# Designing a minibinder for an Acinetobacter antitermination protein

This site asks a binder to cover aromatic and aliphatic side chains while accommodating the aspartates beside them. Burying nonpolar surface is generally favorable, but stripping water from a charge is costly unless a partner replaces it. The target is an Acinetobacter antitermination protein, possibly a single domain of it, and the binder is an 83-residue helical miniprotein. All structures and binding effects here are computed predictions, with nothing measured experimentally.

Target sequence: MGVIVEVKPTVRMMQNELAQWGKWARHASYNPSELTYTSHTYGLMRLKEGVKSSGVQVVLDDDALIAIDHLVTQLKFSRPDLFQWIEFHYLKGIPIAVLANQTKIARYKIDGYLLAAESWLDCRLEEIIKINNC

Starting binder: SEAIRRLANRLIERLKREFEFLSAGFLPELNLALQEGLARGETPEEIKATMRKIARRFARFDPENAEGIMRAVDRLIEMLREQ

In silico complex, binder last:
């Protein structure tokens, strides 16, 4: 009789924060176009559409943004594979559909990579944001 | 100016290569401080003071690398003086 229905958590709350972080990082003096300093990632990011603004407004304070920035840096060293997707989608502002087309990786796999990265960051962010926003 | 921007970008890129732990948000903040300071005609010491304030904010969230973050500022100013 008792069927346990597992409610899958959503990671939507990190999506807004990461979008703000990415916009903040782009406007703080590094334009993603200027990040085309010839690097290993440049070849993947030669997109004709360019970086699109998400329309998100940066309303997080500097300490919250720096806390997120620090966690993203930790992700880079712990899981560089997942960090790449945060970089492409949030820092470079590339839509998932465009990433799937350019990389030839199925959209559901990219969604999974982003979910894993966002979950990794969410697990660590709650403590830091509460401390710095209090 | 375009010349200030090119100089700042070159120095920040060298810094990034020397200090791989520097975050995606920190380097642009230093770059902005460098460009604005140079545009205002600030001395390297005045620019350094601004950068150290920025660096302390980032170091607070990264105590493991706090000393390295401060050294990165010192190194960037050293590179500026060599110009």

The binder's second helix lies near target W24 and the stretch from A28 to Y30, while its third helix meets target D62, D63, I66 and H70. Each design makes one substitution in the baseline, the best binder so far.

## 1. E29D

Binder E29, in the second helix, rests against target W24. With aspartate there, the modelled interaction gets weaker. The binder shifts and D29 makes no lasting target contact. The charge is unchanged, so the shorter side chain probably just fails to reach the tryptophan.

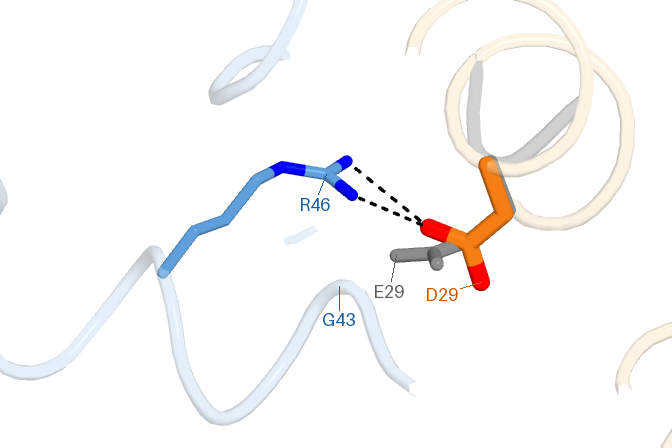
E29D near target G43 and R46, with the old binder overlaid on the new pose, the old side chain gray, the new one orange and target residues blue. Dashes in these pictures mark polar contacts in a single prediction; only those that persist from model to model count as bonds in the text.

## 2. P28I

Binder P28, early in the second helix, lies against target A28, S29 and Y30. Isoleucine makes the modelled interaction much weaker. The binder moves, and I28 meets target A25 instead. A branched, purely nonpolar side chain may fit poorly against this stretch of the target.

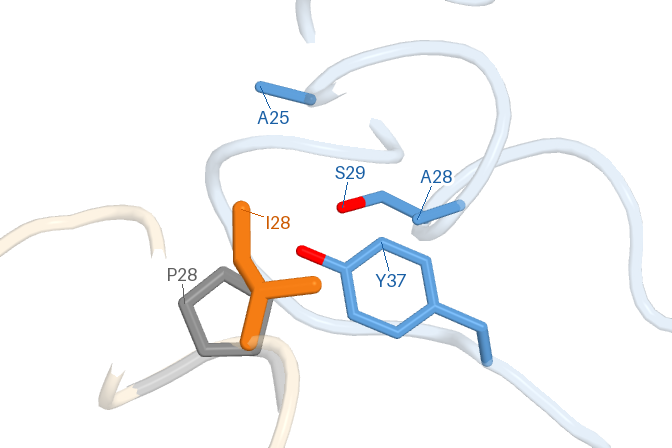
P28I with target A25, A28, S29 and Y37, the old binder overlaid on the new pose.

## 3. E29Q

Glutamine replaces binder E29, the neighbor of target W24, keeping its length but removing its charge. The modelled interaction gets stronger, and this design becomes the baseline. Q29 only grazes target W24 and A28, and binder R57 loses its packing against target D62 while retaining the salt bridge. Better packing therefore seems an unlikely explanation; a neutral amide may cost less to shield from water near an acidic site.

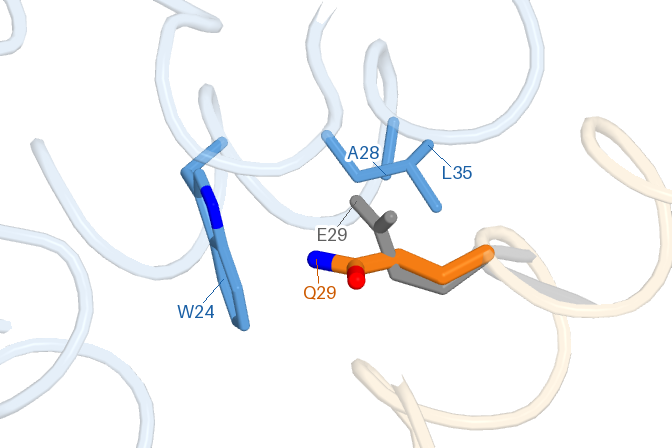
E29Q with target W24, A28 and L35, the old binder overlaid on the new pose.

## 4. F61H

Binder F61, at the end of the third helix, covers target D63, I66 and A67, and its backbone hydrogen-bonds to target H70. Histidine leaves the modelled interaction much weaker. H61 adds a hydrogen bond to D63 and keeps the other contacts except A67, but the pose shifts and binder A24 loses its contact with target L91. The new bond apparently cannot replace a larger, nonpolar ring.

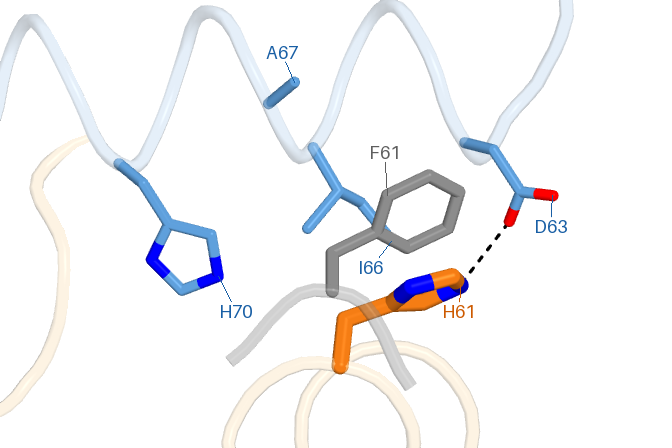
F61H with target D63, I66, A67 and H70.

## 5. R57Q

In the third helix, binder R57 forms salt bridges with target D62 and D63. The modelled interaction gets weaker with glutamine. Q57 settles against target I66, and binder Q29 closes on target W24, while the L91 contact disappears. Losing the positive partner for the aspartates is the likely cost.

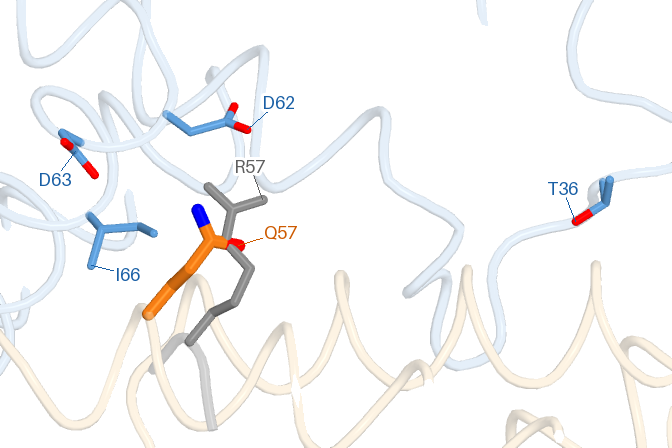
R57Q with target T36, D62, D63 and I66.

## 6. R57L

Leucine takes the place of binder R57, the partner of target D62 and D63. Here the modelled interaction gets much weaker. L57 merely brushes target I66 in a shifted pose, again with binder Q29 against target W24 and the L91 contact gone. Leucine offers carboxylates neither charge nor hydrogen bonds, which may explain why it fares worse than glutamine.

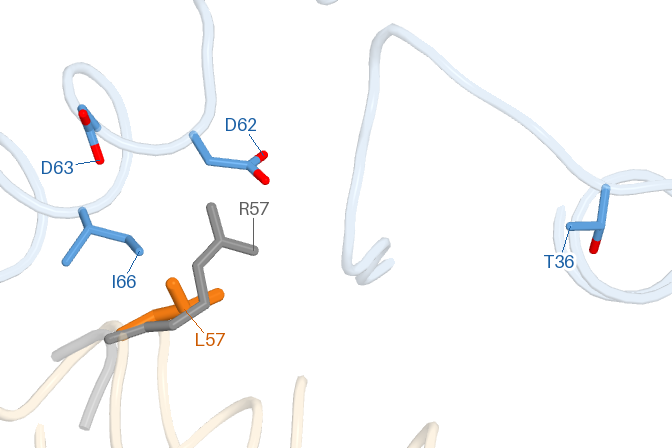
R57L with target T36, D62, D63 and I66.

## 7. G25W

Binder G25, near the start of the second helix, hydrogen-bonds to target D69 through its backbone. Tryptophan makes the modelled interaction much weaker. The binder can no longer be placed reliably, so its contacts are unknown. Glycine probably permits a close backbone approach that a bulky ring obstructs.

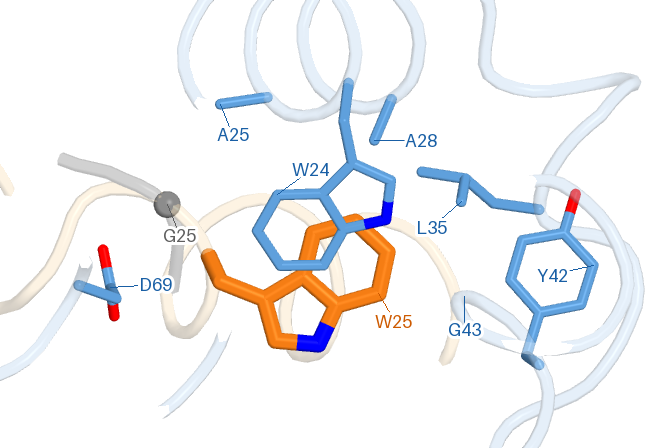
G25W with target W24, A25, A28 and D69 among the surrounding residues.

## 8. L32P

Binder L32 sits within the second helix, touching target S29. With proline, the modelled interaction becomes much weaker. P32 has no persistent target contact, the binder moves, and the L91 contact is lost, although binder Q29 and R57 gain packing against target W24 and D62. Proline lacks a backbone amide hydrogen and probably distorts the helix.

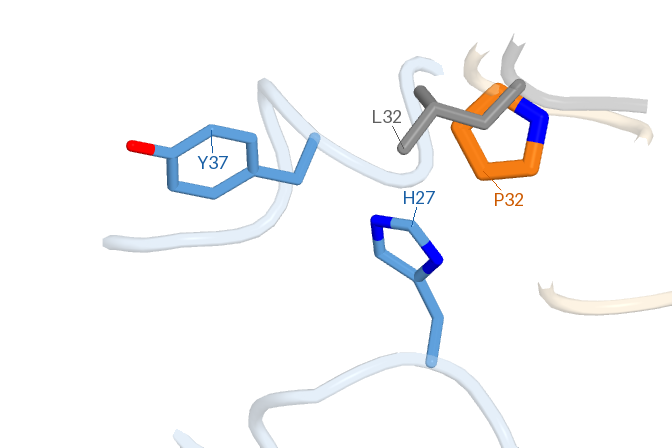
L32P with target H27 and Y37, the old binder overlaid on the new pose.

## 9. F26Y

Binder F26, in the second helix, makes only glancing contact with target D69. Adding a hydroxyl to give tyrosine makes the modelled interaction weaker. Y26 remains just as marginal to D69. Binder Q29 and R57 again gain packing and the L91 contact is lost, but these changes offer no clear explanation.

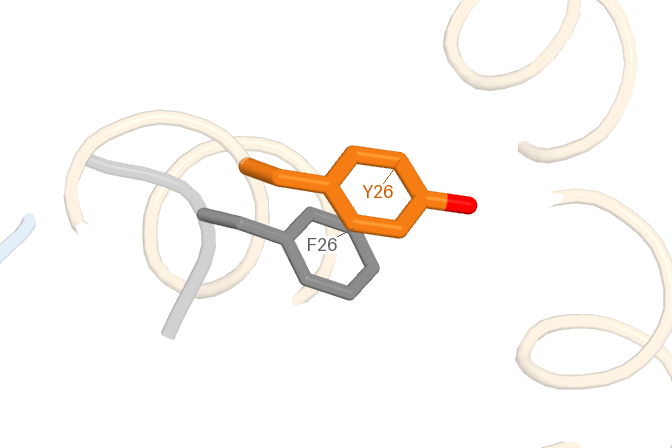
F26Y, with no target residue close enough to be drawn.

## 10. L32I

Binder L32, which touches target S29, becomes its isomer isoleucine. The modelled interaction is essentially unchanged, and the baseline keeps leucine. In a shifted pose, I32 touches target A28 as well as S29, and binder R57 rests against target D62. The position seems to tolerate either aliphatic shape, provided the backbone can stay helical.

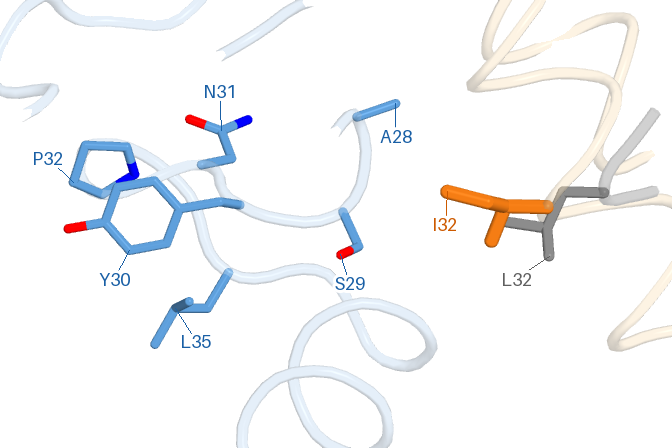
L32I with target A28, S29, Y30 and their neighbors.

## 11. I54H

Binder I54, in the third helix, has no regular contact with the target. Histidine makes the modelled interaction much weaker. H54 has none either; binder R57 gains packing against target D62, and the L91 contact is lost. Target contacts do not account for so large an effect. One possibility is that isoleucine supports the binder's own packing, which a polar ring disturbs.

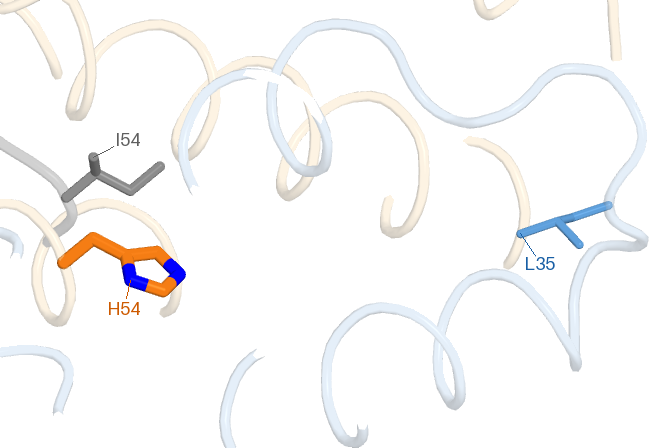
I54H with target L35.

## 12. R57N

Asparagine replaces binder R57, which pairs with target D62 and D63. The modelled interaction gets much weaker, and no dependable placement emerges. Asparagine is neutral and even shorter than glutamine. Taken together, the variants here suggest that both charge and reach matter.

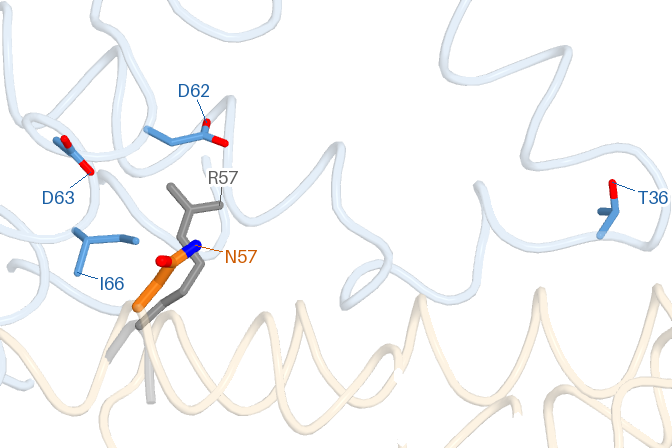
R57N with target T36, D62, D63 and I66.

## 13. Q29L

Binder Q29, in light contact with target W24 and A28, becomes leucine. The result is a much weaker modelled interaction. L29 lies against A28 but leaves W24, the pose shifts, and the L91 contact goes. Removing charge is apparently not enough: this position seems to suit a long side chain with a neutral, polar tip.

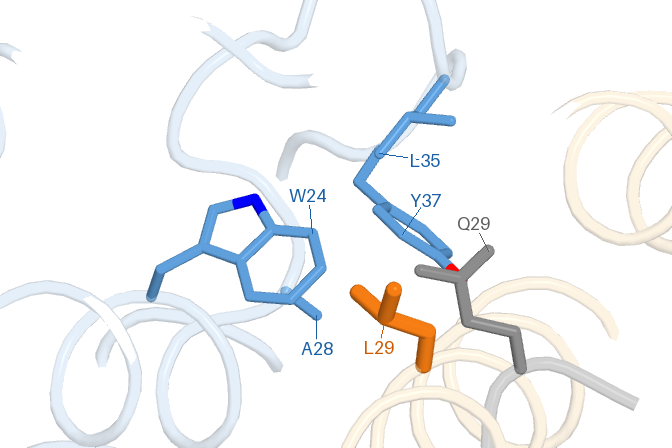
Q29L with target W24, A28, L35 and Y37.

## 14. F58L

From the third helix, binder F58 spans target W24 and I66. Leucine makes the modelled interaction much weaker. The binder's position becomes too uncertain to assign contacts. Leucine is still hydrophobic, so the flat, broad shape of the ring is probably what is missed.

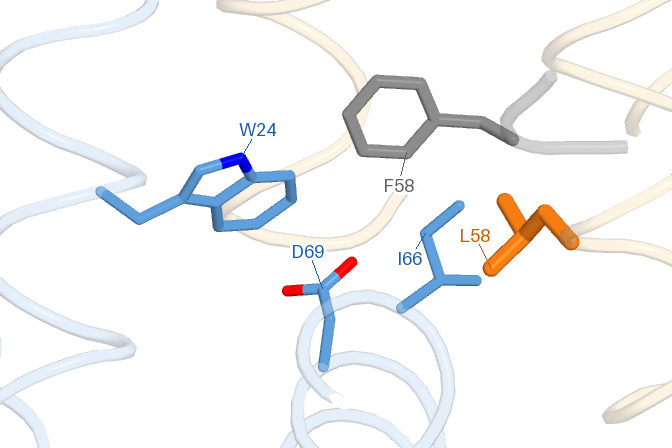
F58L with target W24, I66 and D69.

## 15. F58H

Histidine replaces binder F58 against target W24 and I66. The modelled interaction gets weaker, though less so than with leucine. H58 retains I66 but loses W24, and in the shifted pose binder F61 gains packing against target H70. A smaller, polar ring appears to do only part of phenylalanine's job.

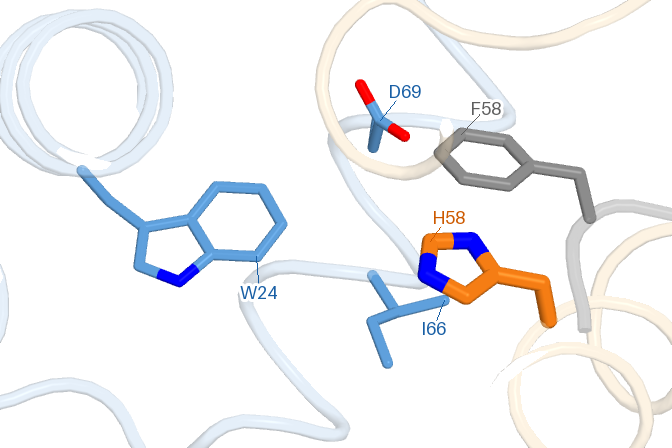
F58H with target W24, I66 and D69.

## 16. E36W

Binder E36, farther along the second helix, has no sustained target contact. With tryptophan, the modelled interaction stays about the same, so the baseline stands. The pose shifts, but W36 finds no steady partner. The position probably lies outside the working interface, where added bulk achieves little.

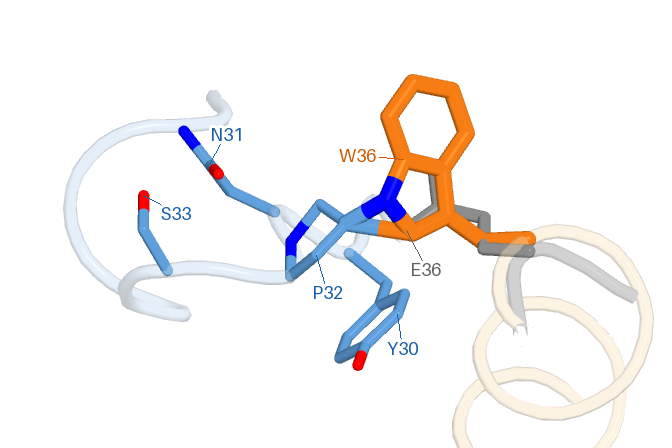
E36W with target Y30, N31, P32 and S33.

## 17. P28N

Binder P28, which in this baseline touches target A28, becomes asparagine. The modelled interaction gets stronger, and the substitution is kept. As the binder shifts, N28 hydrogen-bonds to the backbone of target W24 and rests against target A25, while binder Q29 packs against W24. Isoleucine also reached A25, albeit in the starting binder, so the hydrogen bond is the likelier source of the gain.

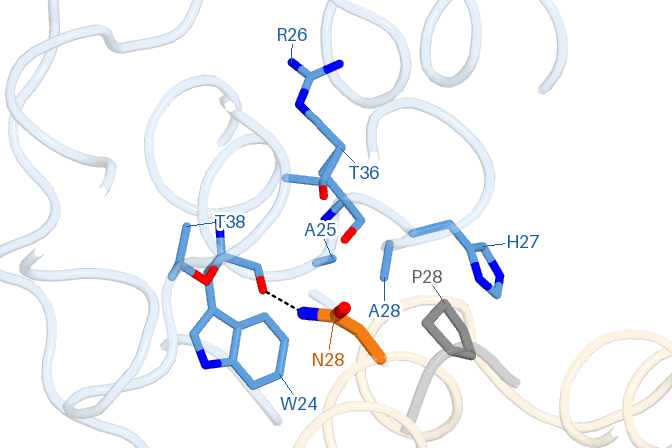
P28N with target W24, A25, A28 and nearby residues.

## What this target asks of a binder

The best design carries E29Q and P28N. Its modelled interaction is much stronger than that of the starting binder, and its interface is predicted with confidence.

Final binder: SEAIRRLANRLIERLKREFEFLSAGFLNQLNLALQEGLARGETPEEIKATMRKIARRFARFDPENAEGIMRAVDRLIEMLREQ

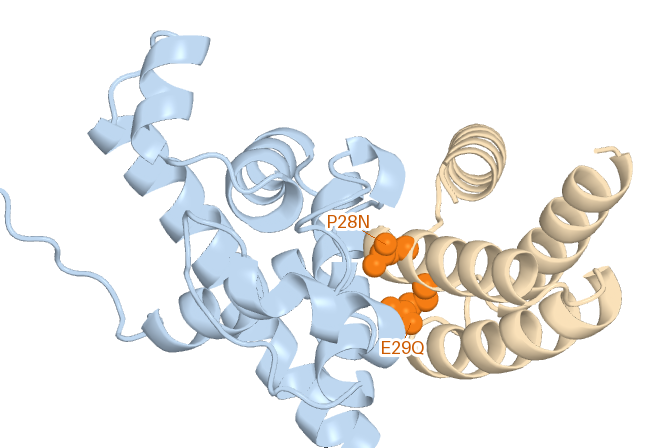
The final complex, with the target pale blue, the binder pale orange and the side chains that differ from the start as orange spheres.

On the binder's third helix, the predictions favor phenylalanine at 58, covering target W24 and I66, and at 61, covering target D63, I66 and A67. They also favor a long, positive side chain at 57, where arginine pairs with target D62 and D63. Binder R60 pairs with target D63 too, and binder D62 touches target H70, though neither was varied.

Around the second helix, the predictions favor small size and neutral amides. Binder G25 lets the backbone reach target D69, N28 hydrogen-bonds to the backbone of target W24, and Q29 rests against that tryptophan. Binder S23 bonds to target D69 and binder A24 touches target L91, both untested. Binder position 32 accepts leucine or isoleucine, and tryptophan at 36 brings no benefit.

In the binder, the predictions argue against bulk at 25, tyrosine at 26, branched hydrophobic residues at 28 or 29, an acid at 29, proline at 32, neutral residues at 57, and smaller or more polar replacements for F58 and F61. They also favor keeping binder I54, which matters despite having no steady contact with the target.